A nanobody against a DUF7795 protein from asparagus

The surface this nanobody covers is mostly helical, with a stretch of loop near the start of the chain alongside. It belongs to a DUF7795 domain-containing protein from Asparagus officinalis, and the sequence shown may be just one domain of that protein. Every structure and effect described here is computed, not measured.

Target sequence: MMAIKDVDGMFSTLDPEYYDILMKVAKFDELVDIAHQYLNNFCQELEKYKRPQVHKTSPLVDHIIEANQTNRMKVYIEAGSRHRYDDIKNISMLYSCTQRLQEHLTEVKVLLHELESLKEDAIDIAQRVNRSTTQFLDMHISDKERLSFEEEDMVESLHLQDKSTSHATLMAVIYNMFRLDYAMQEKIINSINLVDTKSEQLESYCFMWKLRPYINDDVMRQGWKLVP

Starting nanobody: QVQLVESGGGLVQAGGSLRLSCAASGSTLSTGITGWYRQAPGKERELVAAILRSGYTFYADSVKGRFTISRDNAKNTVYLQMNSLKPEDTAVYYCNFERTVRGVGGNELYDYWGKGTPVTVSS

Modelled complex:
């Protein structure tokens, strides 16, 4: 069973871990901003790809084209041919953007697992502090003489319990916000494709990515205030 | 059932080195905190070093700079490299593994102990 002194010392090693969690959050935010650029590029290129082709209108239009081989018609048809070359370039850009977006998911998932491990350490230490504090209070409250000599130690134990619990709670809240943000990113990236994605859906996805609705700025501000 | 087996203890002269091993079965050490404790005759058991889930480490002041804890996840083993050994390092060294299990009603802490490995440092 770990003594109160040993638990107090181990709690102080969480300061470097707390700083590390915030630095990983900063890296996570940086990667999200970069991926936003690729998502915007995908949105723009998909809109170009989905523009109607000149020659896919109707039998009436086909008849008009055949009946009128004028210079004006030739310019019209030639503009459609340039559209085909642009389609090949647009498909290549769309593929590249989707590849980069999938790589992004892999990168942030690694960070998310690292954040989870750091959060779990804080929870484990808070549980150790809770167990040790309970055992300390049970032993010393039942001994009247000993309680009077160790009042300062009792106050210190309760303070450590409060600090460790608050610290673990904040880390857990931060982790959960970023877990949910990642889950949204994953759903967005897995939902986009050349066939099914409508312009209104894609615009909404780009907006949600920028908004980051699961991230609470007040919580993050509180987190940065606690940096030693 | 979780089992922790320590090895690597023995007799060594002051200034020498030993490496303790704690091999685990029935649980994965990377899912919790693994620590080395020591108990000298007539003294309370004390935490010497610990390695957390994240890989962060803790050392008692009396061993900082001389002892190094590490974990090999592939072998499910935690090591304590003890350098510049002193007679006051003489103790039985115990491996401890603790993990928090999350349930609907809250978190519970489970801990497991090895049988210990004696280390004697002669002057």
């Amino acid at each position: 069973m770990m003594a109160i002194k040993d638990v107090d010392g181990m709690f102080s090693t969480l300061d470097p871990e707390y700083y590390d969690i915030l630095m990983k959050v900063a890296k996570f935010d940086e990667l999200v901003d970069i991926a936003h650029q690729y998502l915007n590029n995908f949105c723009q290129e998909l809109e170009k790809y989905k523009r109607p082709q000149v020659h896919k209108t109707s039998p009436l239009v086909d008849h008009i084209i055949e009946a009128n081989q004028t210079n004006r018609m030739k310019v019209y048809i030639e503009a459609g041919s340039r559209h085909r070359y642009d389609d090949i370039k647009n498909i290549s850009m769309l593929y590249s953007c989707t590849q980069r977006l999938q790589e992004h998911l892999t990168e942030v998932k690694v960070l998310l697992h690292e954040l989870e491990s750091l959060k779990e350490d804080a929870i484990d230490i808070a549980q150790r502090v809770n167990r040790s504090t309970t055992q300390f209070l049970d032993m010393h409250i039942s001994d009247k003489e000993r309680l009077s000599f160790e009042e300062e130690d009792m106050v210190e134990s309760l303070h450590l319990q409060d600090k460790s619990t608050s610290h673990a709670t904040l880390m857990a809240v931060i982790y959960n916000m970023f877990r949910l943000d990642y889950a949204m990113q994953e759903k967005i990236i897995n939902s986009i494709n050349l066939v099914d994605t409508k312009s209104e859906q894609l615009e909404s996805y780009c907006f949600m990515w920028k908004l980051r609705p699961y991230i609470n700025d007040d919580v993050m501000r509180q987190g940065w205030k606690l940096v030693p | 059932q979780v089992q922790l087996v320590e090895s690597g203890g023995g007799l060594v002269q002051a200034g020498g080195s030993l490496r303790l091993s704690c091999a685990a079965s029935g649980s994965t050490l990377s899912t919790g905190i693994t620590g080395w404790y020591r108990q000298a005759p007539g003294k309370e058991r004390e935490l010497v070093a610990a390695i957390l889930r994240s890989g962060y480490t803790f050392y008692a002041d009396s061993v900082k700079g001389r002892f190094t804890i590490s974990r090999d996840n592939a072998k499910n083993t935690v090591y304590l490299q003890m350098n510049s050994l002193k007679p006051e390092d003489t103790a039985v060294y115990y491996c401890n593994f603790e993990r928090t299990v999350r349930g609907v009603g809250g978190n519970e802490l489970y801990d497991y102990w090895g049988k210990g490995t004696p280390v004697t440092v002669s002057s």

Numbering runs sequentially along each chain and follows no antibody scheme. On the target, the site takes in the loop residues Met10, Phe11 and Thr13, the helical residues Pro16, Glu17 and Asp20, and a helical run from Ser117 to Arg128. Each round makes one or two replacements in the nanobody and compares the result with the reference, meaning the best design so far. At first this is the starting nanobody.

Round 1. A quick check on Y56L: is the predicted effect a gain, a loss or a wash? Prediction: a large loss. In the reference, Tyr56 of CDR2 lies against the target's Pro16, Glu17 and Leu118 and forms a hydrogen bond with Asp20. With leucine, the complex can no longer be modelled with confidence. Leucine is hydrophobic but has no polar tip, which suggests that nonpolar packing alone is not enough here.

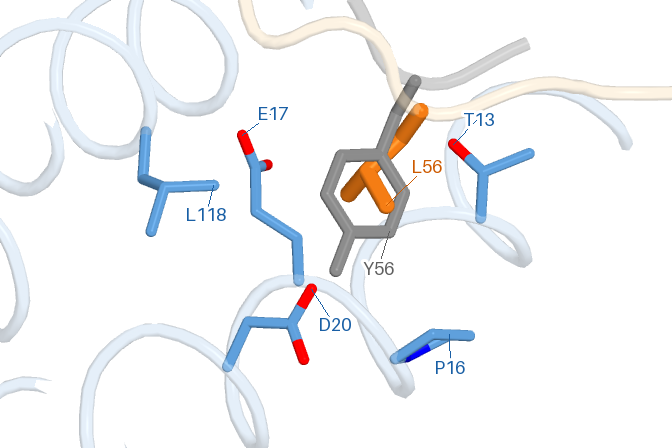
Y56L is shown near the target's Pro16, Glu17, Asp20 and Leu118, with the old side chain in gray, the new one in orange and target residues in blue. Only one of the repeated predictions is pictured each time, with dashes for its possible hydrogen bonds; a bond that most other predictions lack is treated as absent in the text.

Round 2. What do A50P and E98R together mean for predicted binding? Prediction: greatly reduced binding. The binder's Ala50 only grazes the target's Met10, while Glu98 in CDR3 forms a salt bridge with the target's Arg128. The variant has no reliable docked arrangement. Arginine at 98 would face a like charge, and proline could distort the backbone at the start of CDR2, so either replacement may be responsible.

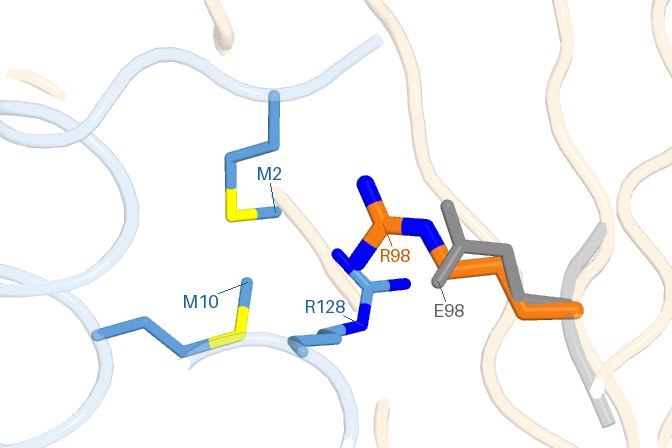
E98R is shown with the target's Met10 and Arg128, the variant laid onto the earlier design's pose.

Round 3. Does the variant with Y56D and T100V improve predicted binding? Prediction: no, it is a severe regression. The reference has hydrogen bonds from Tyr56 to the target's Asp20 and from Thr100, in CDR3, to its Asp124. Neither new side chain can normally donate such a bond, and the variant's placement becomes uncertain. Aspartate would also bring negative charge close to the target's Glu17 and Asp20. Repulsion is plausible, but the pair does not isolate it.

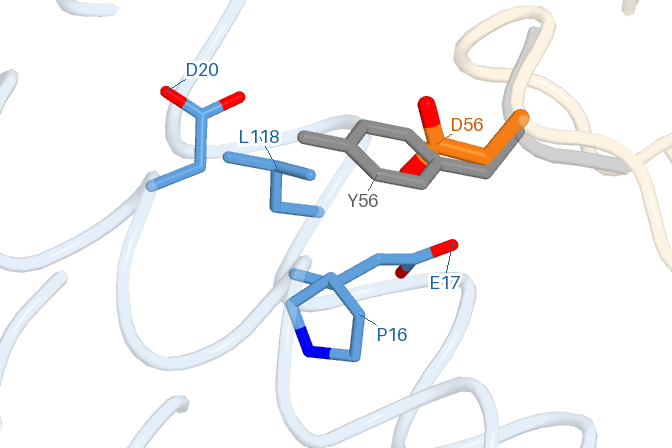
Y56D is shown with the target's Pro16, Glu17, Asp20 and Leu118, the variant superimposed on the earlier design's pose.

Round 4. Are I33S and R53M together a predicted gain, loss or wash? Prediction: a large loss. Ile33 in CDR1 rests on the target's Asp124 and Arg128. Arg53 in CDR2 forms salt bridges with the target's Glu120 and Asp124, plus a backbone hydrogen bond to Asp121. No trustworthy complex emerges for the variant. Serine gives up bulk and methionine gives up charge, and both could matter.

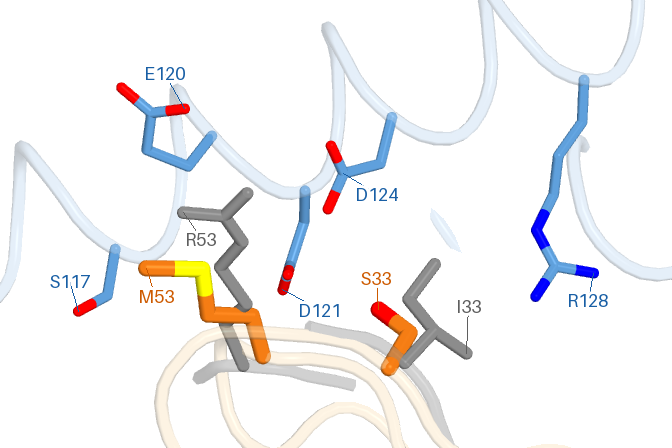
R53M and I33S are shown with the target's Glu120, Asp121, Asp124 and Arg128, the variant laid onto the earlier design's pose.

Round 5. How would you summarise the predicted consequence of R102I? Prediction: reduced binding. Arg102 in CDR3 pairs with the target's Glu120 and leans on Ile123, whereas isoleucine makes no lasting contact with the target. Arginine probably suits this spot because its long stem reaches a hydrophobic neighbour while its tip meets an acid.

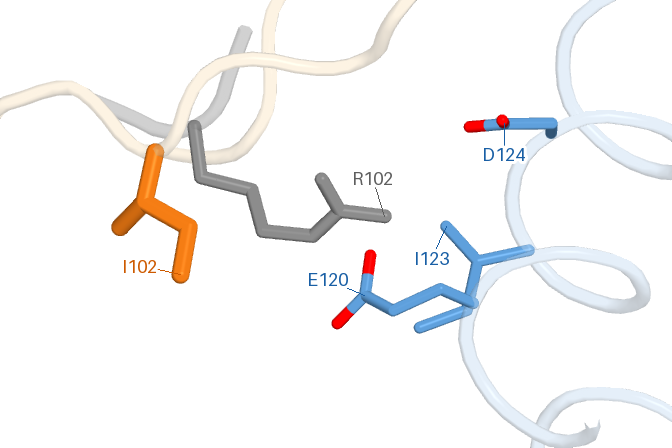
R102I is shown with the target's Glu120, Ile123 and Asp124.

Round 6. Is I33L a predicted improvement? Prediction: no, a regression. The binder's Ile33 touches the target's Asp124 and Arg128; leucine keeps Arg128 but exchanges Asp124 for Met10. The two side chains have the same size and differ in branching, so shape, and perhaps the contact with Asp124, appears to count for more than hydrophobicity alone.

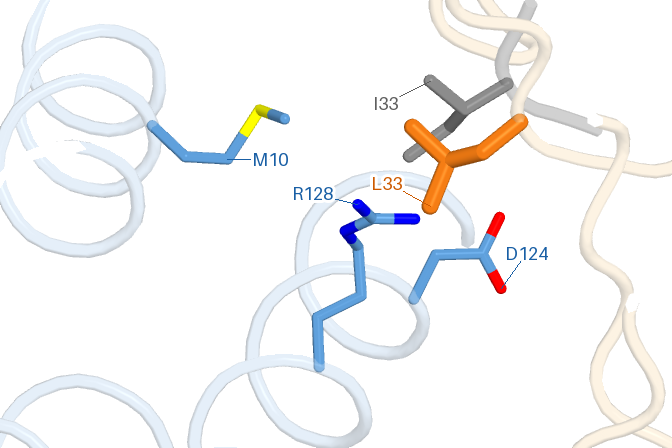
I33L is shown with the target's Met10, Asp124 and Arg128.

Round 7. Gain, loss or wash: what is expected of I33H? Prediction: a wash. Histidine gives up isoleucine's contact with the target's Arg128, but sits against Met10, Asp121 and Asp124 and forms a hydrogen bond with Asp124. Elsewhere in the binder, Leu52 reaches the target's Met10 and Thr13, and Arg102 gains a salt bridge to Asp124. Meanwhile, Arg53 loses its backbone bond to Asp121 and Thr100 its bond to Asp124. These changes seem to cancel, and the reference keeps Ile33.

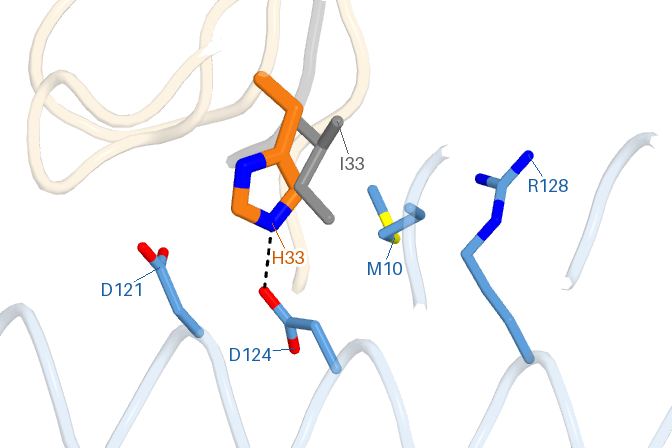
I33H is shown with the target's Met10, Asp121, Asp124 and Arg128.

Round 8. What does L52M do to predicted binding? Prediction: binding is essentially unaltered. Leu52 in CDR2 packs against the target's Asp121. Methionine does the same and extends to Thr13, while the binder's Arg102 slips off the target's Ile123. The position seems to accept another sizeable nonpolar side chain without benefiting from it, so the reference is unchanged.

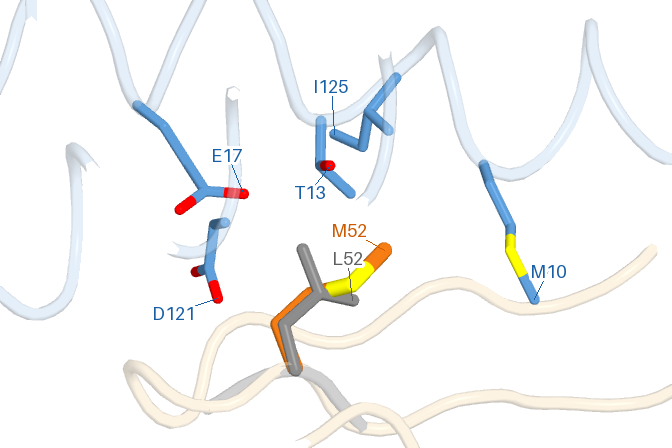
L52M is shown with the target's Met10, Thr13, Glu17, Asp121 and Ile125.

Round 9. Does Y56A represent an improvement in predicted binding? Prediction: no, a severe regression. Alanine removes both the ring that covers the target's Pro16, Glu17 and Leu118 and the hydroxyl that meets Asp20, and the nanobody no longer docks convincingly. Like leucine and aspartate, it has no side-chain hydrogen bond donor to offer the nearby acids, which may be their common weakness.

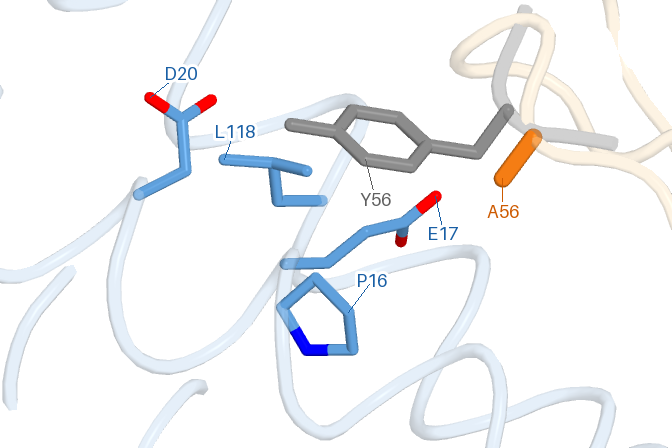
Y56A is shown with the target's Pro16, Glu17, Asp20 and Leu118.

Round 10. A quick check on R53K with N96G: predicted gain, loss or wash? Prediction: a loss. Lysine keeps Arg53's salt bridge to the target's Asp124 and its backbone bond to Asp121, but lets go of Glu120. The binder's Arg102 also loses the target's Glu120 and Ile123. At the base of CDR3, Asn96 brushes the target's Arg128, and glycine makes no consistent contact. Arginine's broad tip may span neighbouring acids better than lysine's, though added flexibility from glycine could also explain the result.

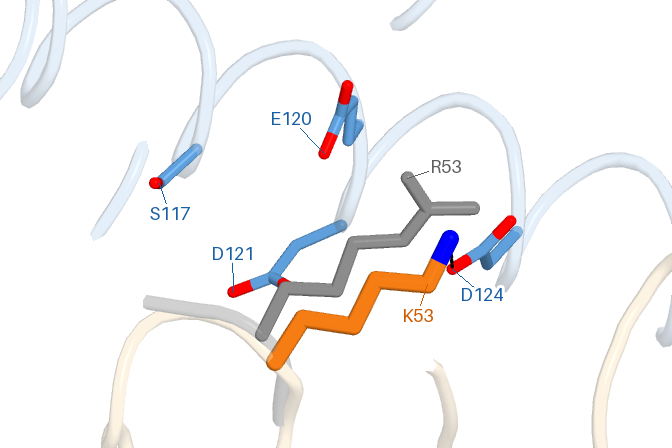
R53K is shown with the target's Ser117, Glu120, Asp121 and Asp124.

Round 11. What is the expected binding consequence of R53P? Prediction: reduced binding. Proline loses all of Arg53's salt bridges and its backbone hydrogen bond, and only skims the target's Asp121 and Asp124. The binder's Ile33 picks up the target's Met10 and its Leu109 picks up Gln127, apparently without compensating. This lone replacement supports the value of arginine here, although proline also constrains the backbone.

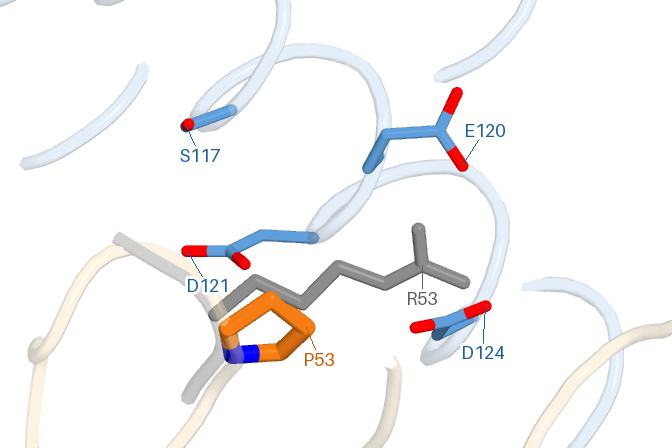
R53P is shown with the target's Glu120, Asp121 and Asp124.

Round 12. Does F58K improve predicted binding to the target? Prediction: yes, an improvement. Phe58 in CDR2 lies on the target's Gly9, Met10 and Thr13. Lysine packs against Met10 and Phe11, donates a hydrogen bond to the backbone of Thr13 and forms a salt bridge with Glu17. It seems to suit this mixed surface by laying its stem on the nonpolar part and placing its charge among oxygen atoms. The binder's Leu47 also meets the target's Phe11, and Arg53 trades its salt bridge with Glu120 for one with Asp121. The F58K variant becomes the reference.

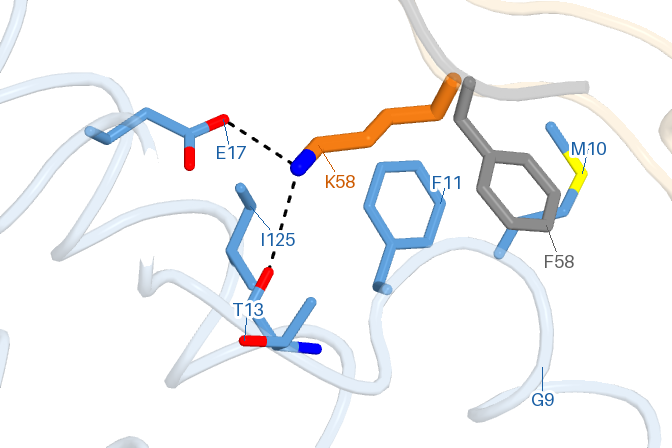
F58K is shown with the target's Gly9, Met10, Phe11, Thr13 and Glu17.

Round 13. Do L52T and Y59L add up to a predicted gain, loss or wash? Prediction: a loss. Threonine swaps Leu52's packing on the target's Asp121 for a hydrogen bond, while binder position 59 hardly touches the target's Met10 with either side chain. The binder's Ile33 and Tyr37 gain contacts with the target's Phe11 and Arg128, respectively, but Arg53 loses its salt bridge to Asp121 and Ser54 leaves Leu118. Since methionine is tolerated at 52, bulk there may help seat CDR2, though Y59L cannot be cleared of blame.

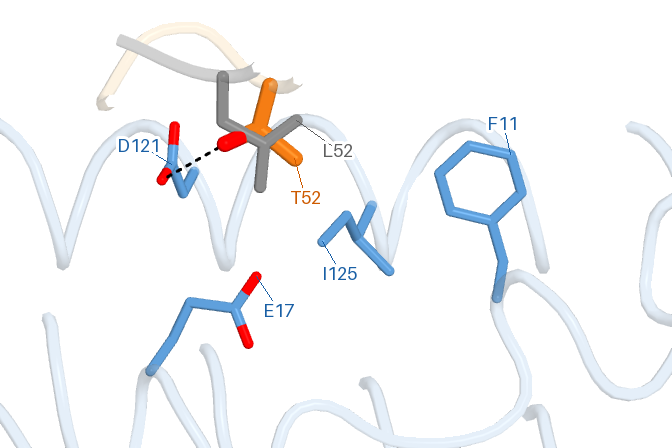
L52T is shown with the target's Phe11, Glu17, Asp121 and Ile125.

Round 14. How is I33Q predicted to affect binding? Prediction: greatly reduced binding. In this reference, Ile33 packs against the target's Asp124, whereas glutamine only brushes Asp124 and Arg128. The binder's Arg53 loses its packing and salt bridge with the target's Asp121, and Arg102 loses Ile123. Polarity alone is an unlikely cause, given that histidine is tolerated in round 7. A snug fit against Asp124, which isoleucine and histidine share, may be what matters.

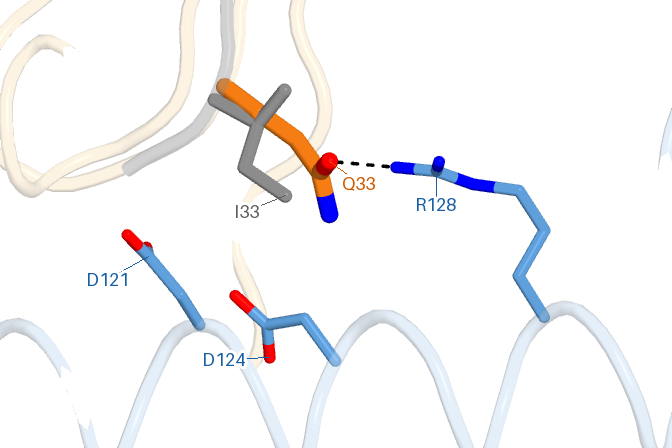
I33Q is shown with the target's Asp121, Asp124 and Arg128.

Round 15. Is the variant with Y56N and G103T a predicted improvement? Prediction: yes, an improvement. Asparagine gives up tyrosine's packing on the target's Pro16, Asp20 and Leu118, but stays against Glu17 and forms hydrogen bonds with both Glu17 and Asp20. The binder's Leu52 gains the target's Glu17, while Ser54 leaves Ser117. A neutral donor at 56 fits the earlier results, and the ring appears dispensable, at least with Lys58 present. Position 103 in CDR3 has no stable contact before or after, but threonine might influence the loop's shape, so the credit cannot be divided. Both replacements enter the reference.

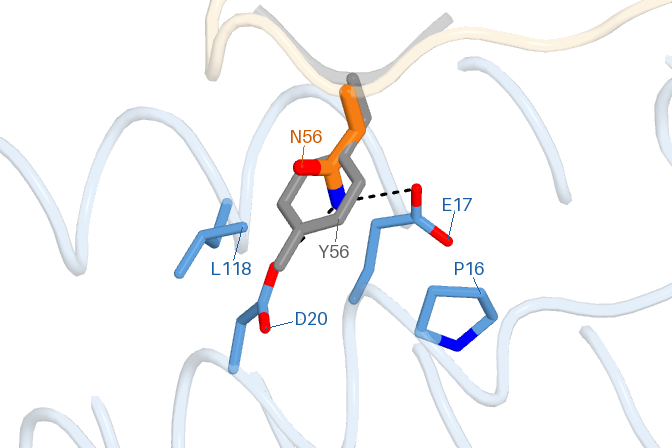
Y56N is shown with the target's Pro16, Glu17, Asp20 and Leu118.

Round 16. Gain, loss or wash: what is expected of N56A with K58V? Prediction: a large loss. Alanine at 56 touches the target's Thr13 and Glu17 but lacks asparagine's hydrogen bonds to Glu17 and Asp20. Valine at 58 rests on the target's Gly9 and Met10, without lysine's hold on Phe11, Thr13 and Glu17. The binder's Leu52 also leaves Glu17. Together the replacements suggest that packing cannot substitute for polar bonds on this patch.

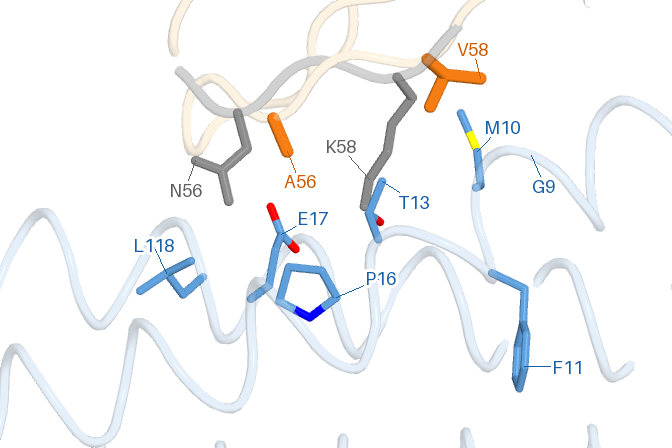
K58V and N56A are shown with the target's Gly9, Met10, Phe11, Thr13 and Glu17.

Round 17. How would you summarise the predicted effect of N107L with D111E? Prediction: reduced binding. In CDR3, leucine at 107 settles against the target's Gln127, which asparagine only grazes. Position 111 makes no persistent contact in this reference or in the variant. The binder's Ser54 regains the target's Ser117, but Arg53 loses its packing and salt bridge with Asp121, and Arg102 loses Ile123. The local contacts do not explain the decline, so the cause may be an indirect shift of the loops.

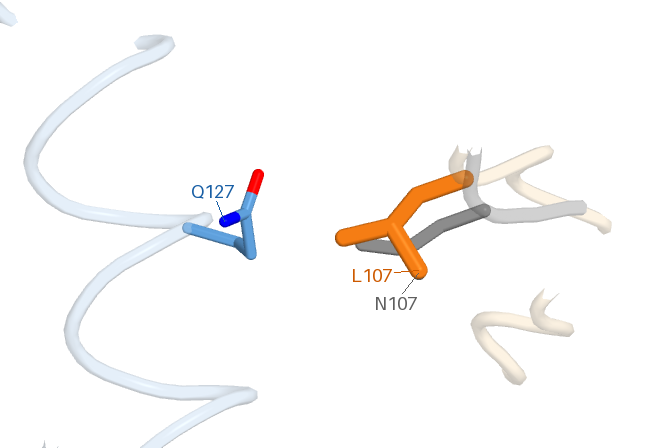
N107L is shown with the target's Gln127.

The best design overall is the reference from round 15, carrying Y56N, F58K and G103T. Its predicted binding is far better than that of the starting nanobody, although the modelled interface is only moderately confident.

Final nanobody: QVQLVESGGGLVQAGGSLRLSCAASGSTLSTGITGWYRQAPGKERELVAAILRSGNTKYADSVKGRFTISRDNAKNTVYLQMNSLKPEDTAVYYCNFERTVRTVGGNELYDYWGKGTPVTVSS

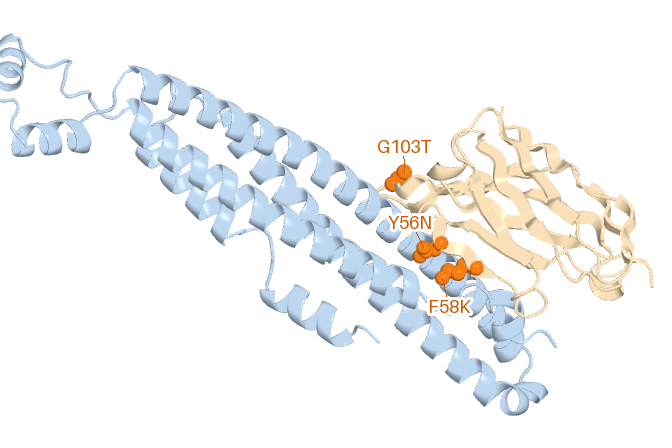
The whole final complex is shown with the target in pale blue, the binder in pale orange and the side chains that differ from the start as orange spheres.

For this target, the predictions favor a binder that meets its acidic surface with positive charges and hydrogen bond donors, largely from CDR2. Near the target's Glu17 and Asp20, they favor a neutral donor such as asparagine at binder position 56. At 58 they favor lysine, which reaches Glu17 and the Thr13 backbone while packing on Met10 and Phe11. Along the target's Glu120, Asp121 and Asp124, they favor arginines at binder positions 53 and 102.

Supporting positions appear to need a close fit: isoleucine at 33, with histidine comparable in the starting design, and leucine or methionine at 52. The final model also has the binder's Ser54 hydrogen bonded to the target's Asp121, Glu98 paired with Arg128, and framework Leu47 on Met10 and Phe11, though none of these is tested alone.

The predictions argue against leucine or alanine at 56, leucine or glutamine at 33, and removing either arginine. On the weaker evidence of paired replacements, they also argue against setting like charges face to face, as with aspartate at 56 or arginine at 98.